# Reshaping a minibinder for a molybdopterin synthase sulfur carrier

The target is the molybdopterin synthase sulfur carrier subunit from Candidatus Acetothermia bacterium.

Target sequence: MKVTVKIFFSFKEEVDGDNILIDLPAGAKVSDAFVNLSRRFPTLSKRLFAPSGEIHRHLSALVNGTNVTFRQGCNTGLKDGDTLTILPPVGGG

Starting binder: SKRAREEYEELARIKKAVPNQFKEFVKEKKKSGSGSEEEIRRVRKKFNDFMANLKKMMEELAAA

Predicted starting complex, target first:
């Protein structure tokens, strides 16, 4: 299935249009998208995951505009065609 | 730059929408009555932290 990822953590020229299309297995969750992104963009790993391997405490994610904190957090399910917006912590990391 | 403005505007839309999502979350948790006061408190802190970070991101984009 295909998910469009919008990332605001970088303002570098490498991120054209700020939309990244990723392929995930059927039934994937937000956490699976983070693993995919961290493999594709290794510099994101420290922003996405704490040293323990858990999702970073201050990372924010929205699925189709809804903050996943109000759903199942990083266990929130994804569907084909969903938009995942990722907002990293600012000034704190 | 054009990209910074586009990101700022998207963050502004998110900033407008998310408070209502929190409000609805609280409403639904109170309806369920399943000892949700502690979870509402935890989620409120996450919501407040999110809004503060969002404001800071928007300020940085506006300064660029």
């Amino acid at each position: 299935m295909k998910v469009t990822v919008k990332i605001f953590f970088s303002f570098k020229e490498e991120v054209d249009g700020d939309n990244i299309l990723i392929d995930l297995p059927a039934g994937a969750k937000v956490s699976d998208a983070f693993v995919n992104l961290s493999r594709r963009f290794p510099t994101l790993s420290k922003r996405l995951f704490a040293p323990s391997g858990e999702i970073h405490r201050h990372l924010s994610a929205l699925v189709n505009g809804t903050n996943v904190t109000f759903r199942q957090g990083c266990n929130t399910g994804l569907k084909d065609g969903d938009t995942l917006t990722i907002l990293p912590p600012v000034g704190g990391g | 730059s054009k990209r910074a403005r586009e990101e700022y505007e998207e963050l502004a839309r998110i900033k407008k929408a998310v408070p209502n999502q929190f409000k609805e979350f609280v409403k639904e948790k109170k309806k369920s009555g399943s000892g949700s006061e502690e979870e509402i408190r935890r989620v409120r802190k996450k919501f407040n932290d999110f809004m503060a970070n969002l404001k800071k991101m928007m300020e940085e984009l506006a300064a660029a």

All structures and binding effects described here are computed predictions, not laboratory measurements.

## L11V, V18W, F22L and E60I

What happens when three hydrophobic residues change size and a glutamate becomes isoleucine? Computed binding goes down relative to the starting design, which remains the reference, the best design so far. In the binder's first helix, the shorter V11 loses target L87, and W18 lies against target N67 instead of F70. In the second, F47 also loses F70. These losses may outweigh I60's closer fit against target V90.

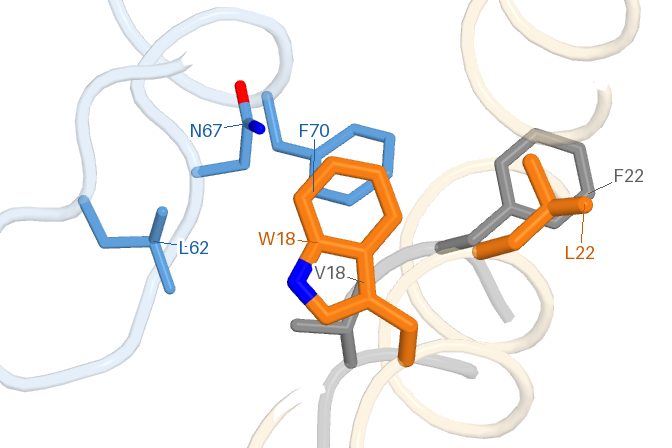
V18W and F22L beside target L62, N67 and F70, with old side chains gray, new ones orange and target residues blue. Only one of the repeated predictions is pictured each time, with dashes for its possible hydrogen bonds; only those that persist from model to model count as bonds in the text.

## E7P

How does a proline fare early in the first helix? It is predicted to be neutral, so the reference stays. P7 rests against target F8 as the glutamate did. Binder R3 loses its salt bridge to target D18 and binder V43 leaves target T69, at no apparent net cost.

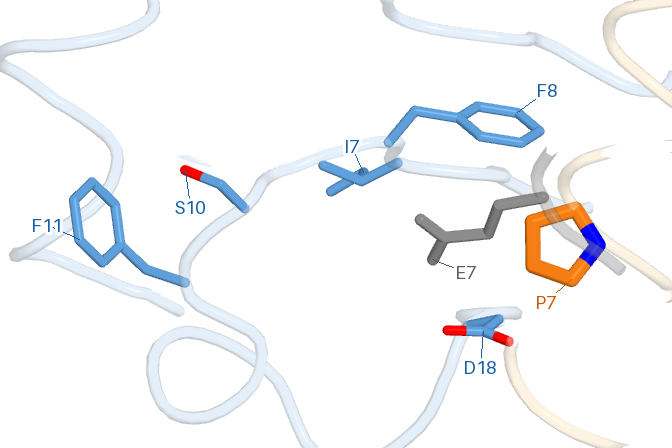
E7P near target F8, F11 and D18.

## E7Y, E10Q, F22W and L54I

What do larger aromatics and one less salt-bridging glutamate do? Computed binding is about the same, and the variant is not kept. Binder Y7 reaches target F11 as well as F8, and W22 retains target F70. The uncharged Q10, however, gives up the salt bridge to target K6. Gains and losses may cancel.

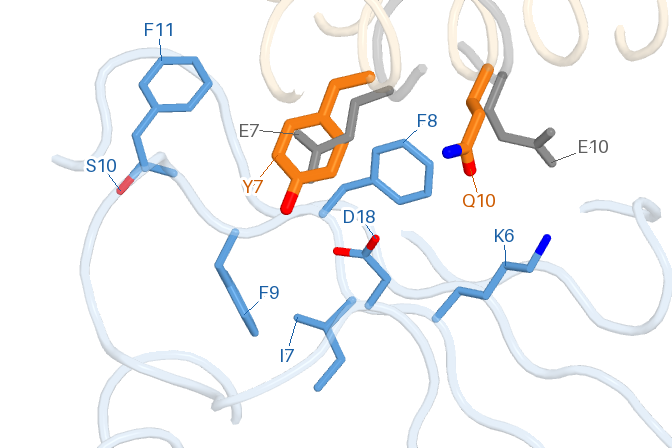
E7Y and E10Q near target K6, F8 and F11.

## L11S, V18I, V43R and N53M

How does the binder take a reshuffle of polar and nonpolar side chains? The modelled interaction gets weaker, leaving the reference unchanged. Binder M53 gains contact with target L87 and V90, but S11 loses L87 and only grazes F8. Binder I18 and R43 no longer sit firmly against target F70, though R43 hydrogen-bonds to the target's T69 backbone. Thinner hydrophobic cover is a plausible cause.

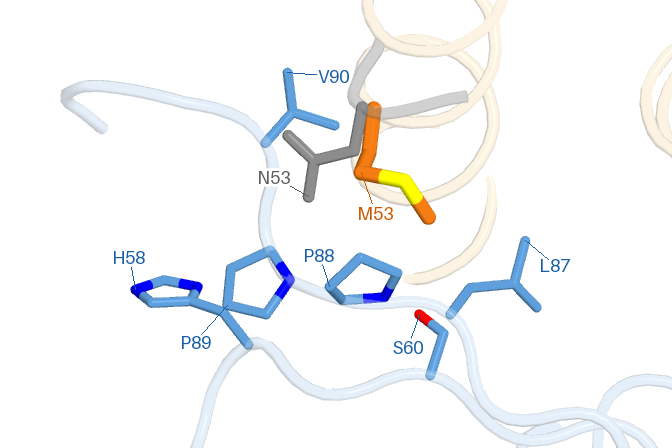
N53M near target L87, P89 and V90.

## Q21Y

What if the glutamine in the middle of the first helix becomes tyrosine? This is expected to reduce affinity, and Q21 stays. Its amide hydrogen-bonds to the backbone of target G65 and N67, while the side chain lies against T66 and F70. The variant cannot be placed reliably, but a bulky ring probably cannot reproduce the amide's fit to this loop.

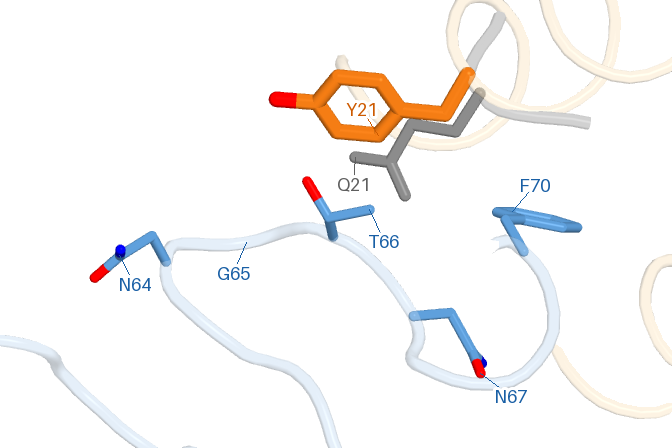
Q21Y beside target G65, T66, N67 and F70.

## E7I, E10I, Q21S and L54Y

What about two isoleucines, a serine and a tyrosine? The variant is predicted to diminish binding greatly and is dropped. Its position on the target is uncertain, so explanations are tentative. Binder I10 cannot form a salt bridge with target K6, and S21 is probably too short to bridge the target's G65 and N67 backbone.

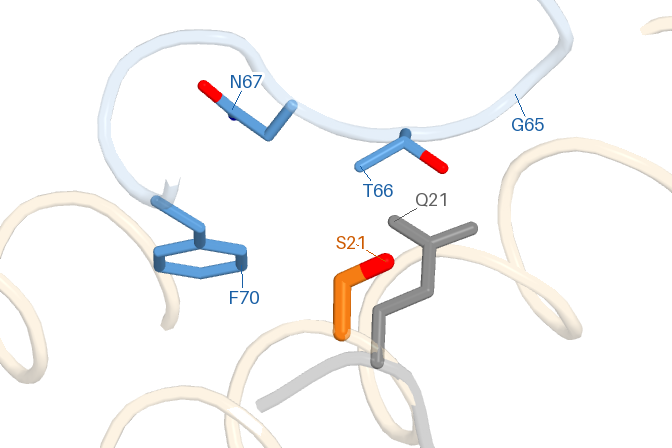
Q21S beside target G65, T66, N67 and F70.

## E60I

What does isoleucine at binder position 60 do by itself? It is predicted to boost binding, and this variant becomes the reference. Near the end of the second helix, the glutamate only brushed target V90. Isoleucine nestles against both V90 and F9, a nonpolar surface that should suit it better than a charge. Binder N53 also gains a hydrogen bond to the target's P88 backbone. The first variant's decline therefore probably came from its other substitutions.

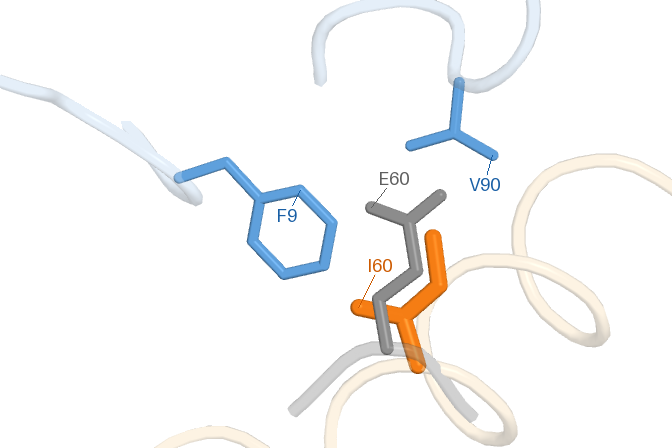
E60I with target F9 and V90.

## E7I

How does the same swap fare at binder position 7? Computed binding goes down, so the glutamate remains. Both side chains lie against target F8, and the contacts do not explain the difference.

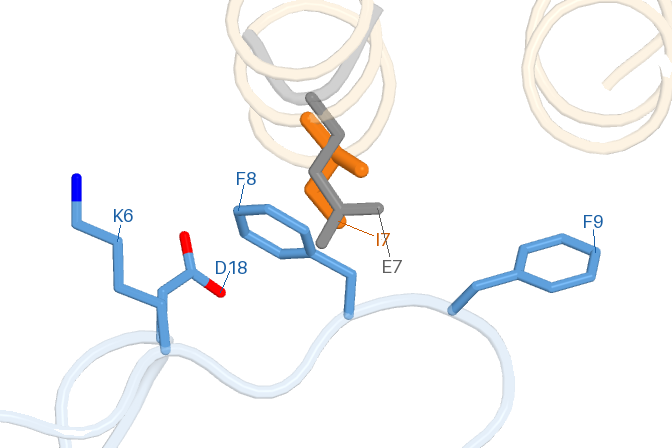
E7I near target K6, F8 and F9.

## E7D, L11G, V18A and I60S

What happens when four side chains shrink? The modelled interaction gets weaker, and the reference stands. Binder D7 gains a hydrogen bond to the target's F9 backbone, but G11 loses target L87, A18 hardly reaches F70, and S60 lets go of F9 and V90. Small residues likely leave these hydrophobic patches poorly covered.

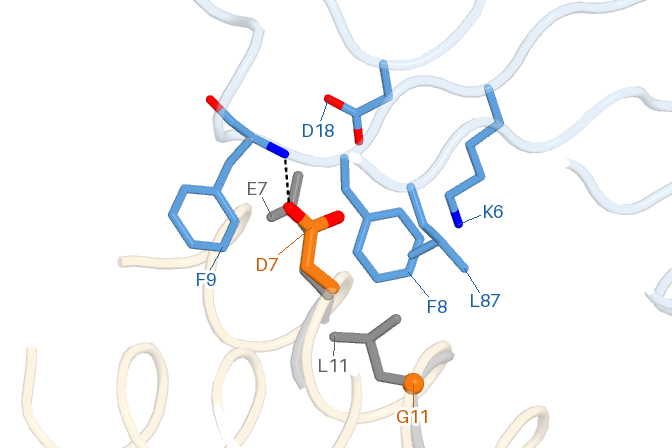
E7D and L11G near target F8, F9 and L87.

## L11F, F25Q, N53E and L61F

What comes of adding two phenylalanines, removing another and introducing a charge? The combination is predicted to be strongly deleterious and is discarded. No dependable bound structure emerges. Binder F11 may crowd target F8 and L87, and Q25 removes a ring from beside target F70. Binder E53 also lacks the hydrogen-bond donor that N53 offered the target backbone at P88 and V90.

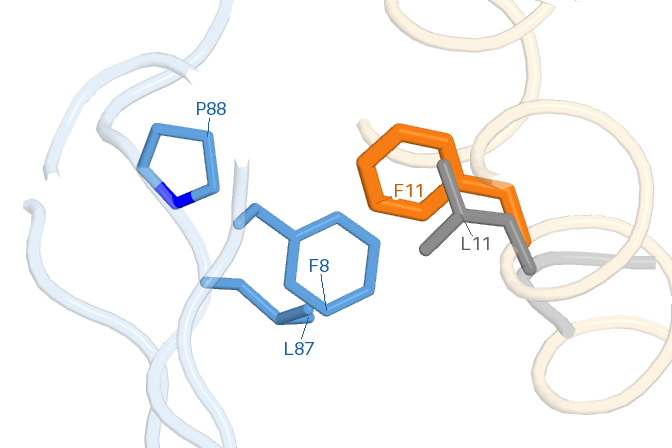
L11F near target F8, L87 and P88.

## K2E, E6R, E7P and A64Q

What do substitutions near the binder's two ends achieve? They are expected to enhance affinity, and all four enter the reference. Binder positions 2, 6 and 64 make no lasting target contact before or after. P7 keeps target F8, while binder R3 again loses its salt bridge to target D18. The contacts do not account for the gain, and E7P alone was predicted to be neutral.

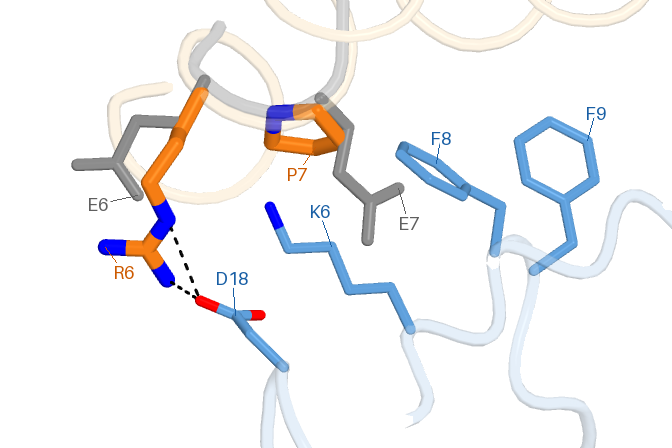
E7P and E6R near target K6, F8 and D18.

## Q21M, F47N, F50H and L54D

What if the second helix turns more polar while position 21 turns nonpolar? Computed binding falls sharply, and nothing is kept. The variant has no trustworthy docked position. Binder M21 lacks the amide that bonded to the target backbone, and N47 removes a ring from target F70. H50 and D54 put polar groups where the binder met target L87. Any of these could contribute.

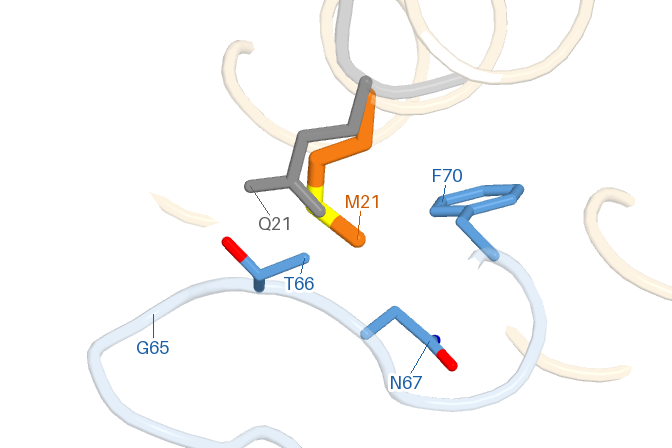
Q21M near target G65, N67 and F70, with the variant laid onto the earlier design's pose.

## Q21E, V43L, F47M and L61F

How do four fairly similar-looking replacements fare? The modelled interaction gets much weaker, so the reference holds. Binder E21 still touches target T66 but loses the hydrogen bonds to G65 and N67. Glutamate has glutamine's shape but cannot donate to a backbone carbonyl, which may be the problem. Binder L43 also loses target F70, although M47 keeps it, and F61 shifts from target F9 to F8 and F11.

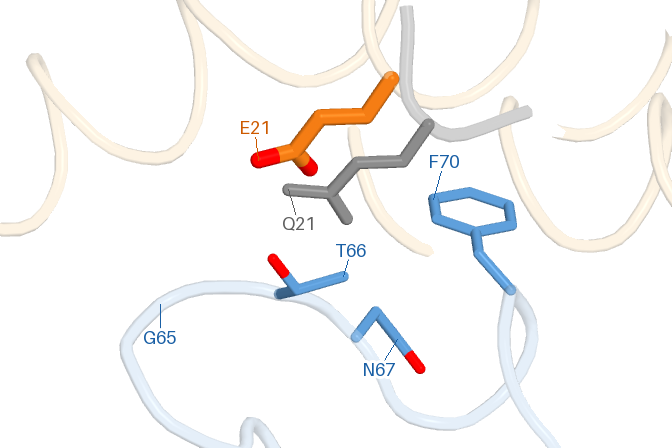
Q21E beside target G65, T66, N67 and F70.

## F25Y

What does a hydroxyl on the binder's ring at position 25 do? It is predicted to be neutral and is not adopted here. Tyrosine meets target F70 as phenylalanine did, and its hydroxyl finds no hydrogen-bond partner on the target.

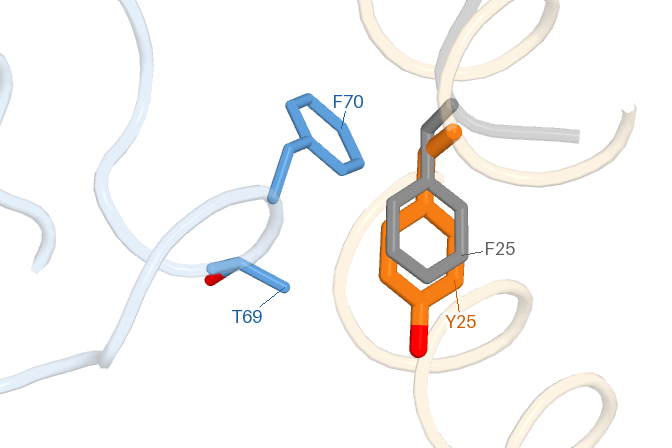
F25Y near target T69 and F70.

## E9K, F25Y, E28R and F50E

What happens when that tyrosine comes with two charge reversals and a glutamate in place of a ring? Computed binding goes up, and the variant becomes the reference. In the second helix, F50 lay against target S60, L62 and L87. E50 instead hydrogen-bonds to target S60, N67 and T69, polar side chains well suited to a carboxylate.

Binder R28 now bonds to the target's F70 backbone and binder K46 to its R57 backbone, while binder K9 stays clear of the target. The new hydrogen bonds plausibly explain the gain, although no substitution can take sole credit.

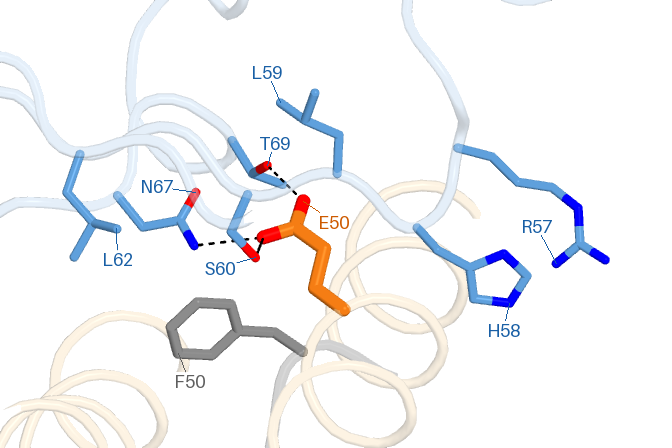
F50E among target L59, S60, N67 and T69.

## Q21Y, E50K, I60A and L61F

What if position 50 turns positive while three other side chains change size? This is expected to reduce affinity severely, and the variant is set aside. Its binding mode is unresolved. Lysine cannot accept hydrogen bonds as binder E50 did, and A60 offers less surface to target F9 and V90. Q21Y was already predicted to be deleterious alone.

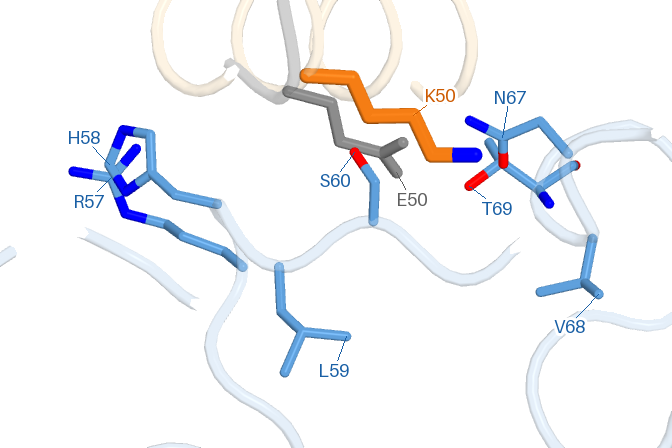
E50K near target S60, N67 and T69, with the variant laid onto the earlier design's pose.

## P7E, D49N, E50L and M57V

What follows when glutamate returns to position 7, two neighboring acids are neutralized and a methionine is shortened? Computed binding drops steeply, and the reference is unchanged. Binder N49 loses the salt bridge to target R57, and L50 touches target N67 without any hydrogen bond. Binder M57 spanned target F8, F9, L87 and V90, whereas valine just skims V90. These losses likely outweigh a new salt bridge between binder E7 and target K12.

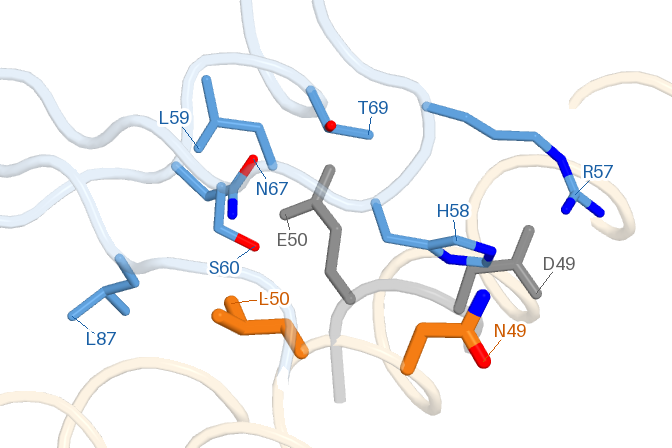
E50L and D49N near target R57, S60, N67 and T69.

## What this target wants from a binder

The best design carries K2E, E6R, E7P, E9K, F25Y, E28R, F50E, E60I and A64Q. It is predicted to bind far more strongly than the start, with a confidently modelled interface.

Final binder: SERARRPYKELARIKKAVPNQFKEYVKRKKKSGSGSEEEIRRVRKKFNDEMANLKKMMEILAAQ

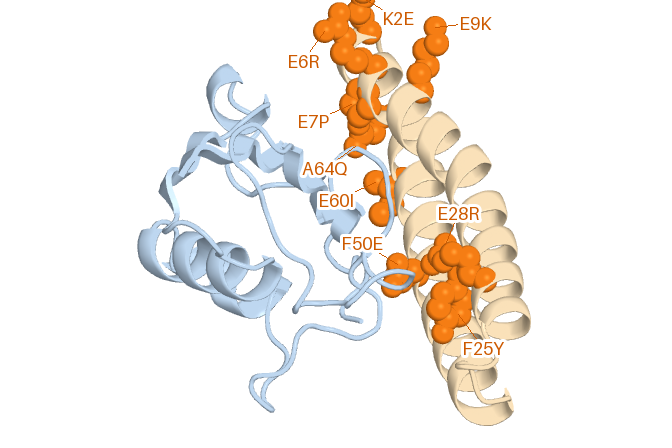
The final complex, with the target pale blue, the binder pale orange and side chains that differ from the start as orange spheres.

The predictions favor hydrophobic cover on two patches. Binder L11, I14, M57, I60 and L61 share the surface formed by target F8, F9, L87 and V90, with isoleucine at 60 supported by a single substitution. Binder V18, F22, Y25, V43 and F47 surround target F70, and either phenylalanine or tyrosine serves at 25.

Around these patches, the predictions favor well-matched polar groups. Binder Q21 supplies an amide to the target's G65 and N67 backbone, and every variant replacing it has weaker computed binding. Binder E50 bonds to target S60, N67 and T69, while binder R28, K46 and N53 reach the target backbone. Binder D49 and E10 pair with target R57 and K6, respectively.

The predictions argue against tyrosine at binder position 21 and isoleucine at 7. More tentatively, since the evidence comes from combined substitutions, they disfavor shrinking binder residues 11, 57 or 60 and removing the carboxylates at 49 and 50.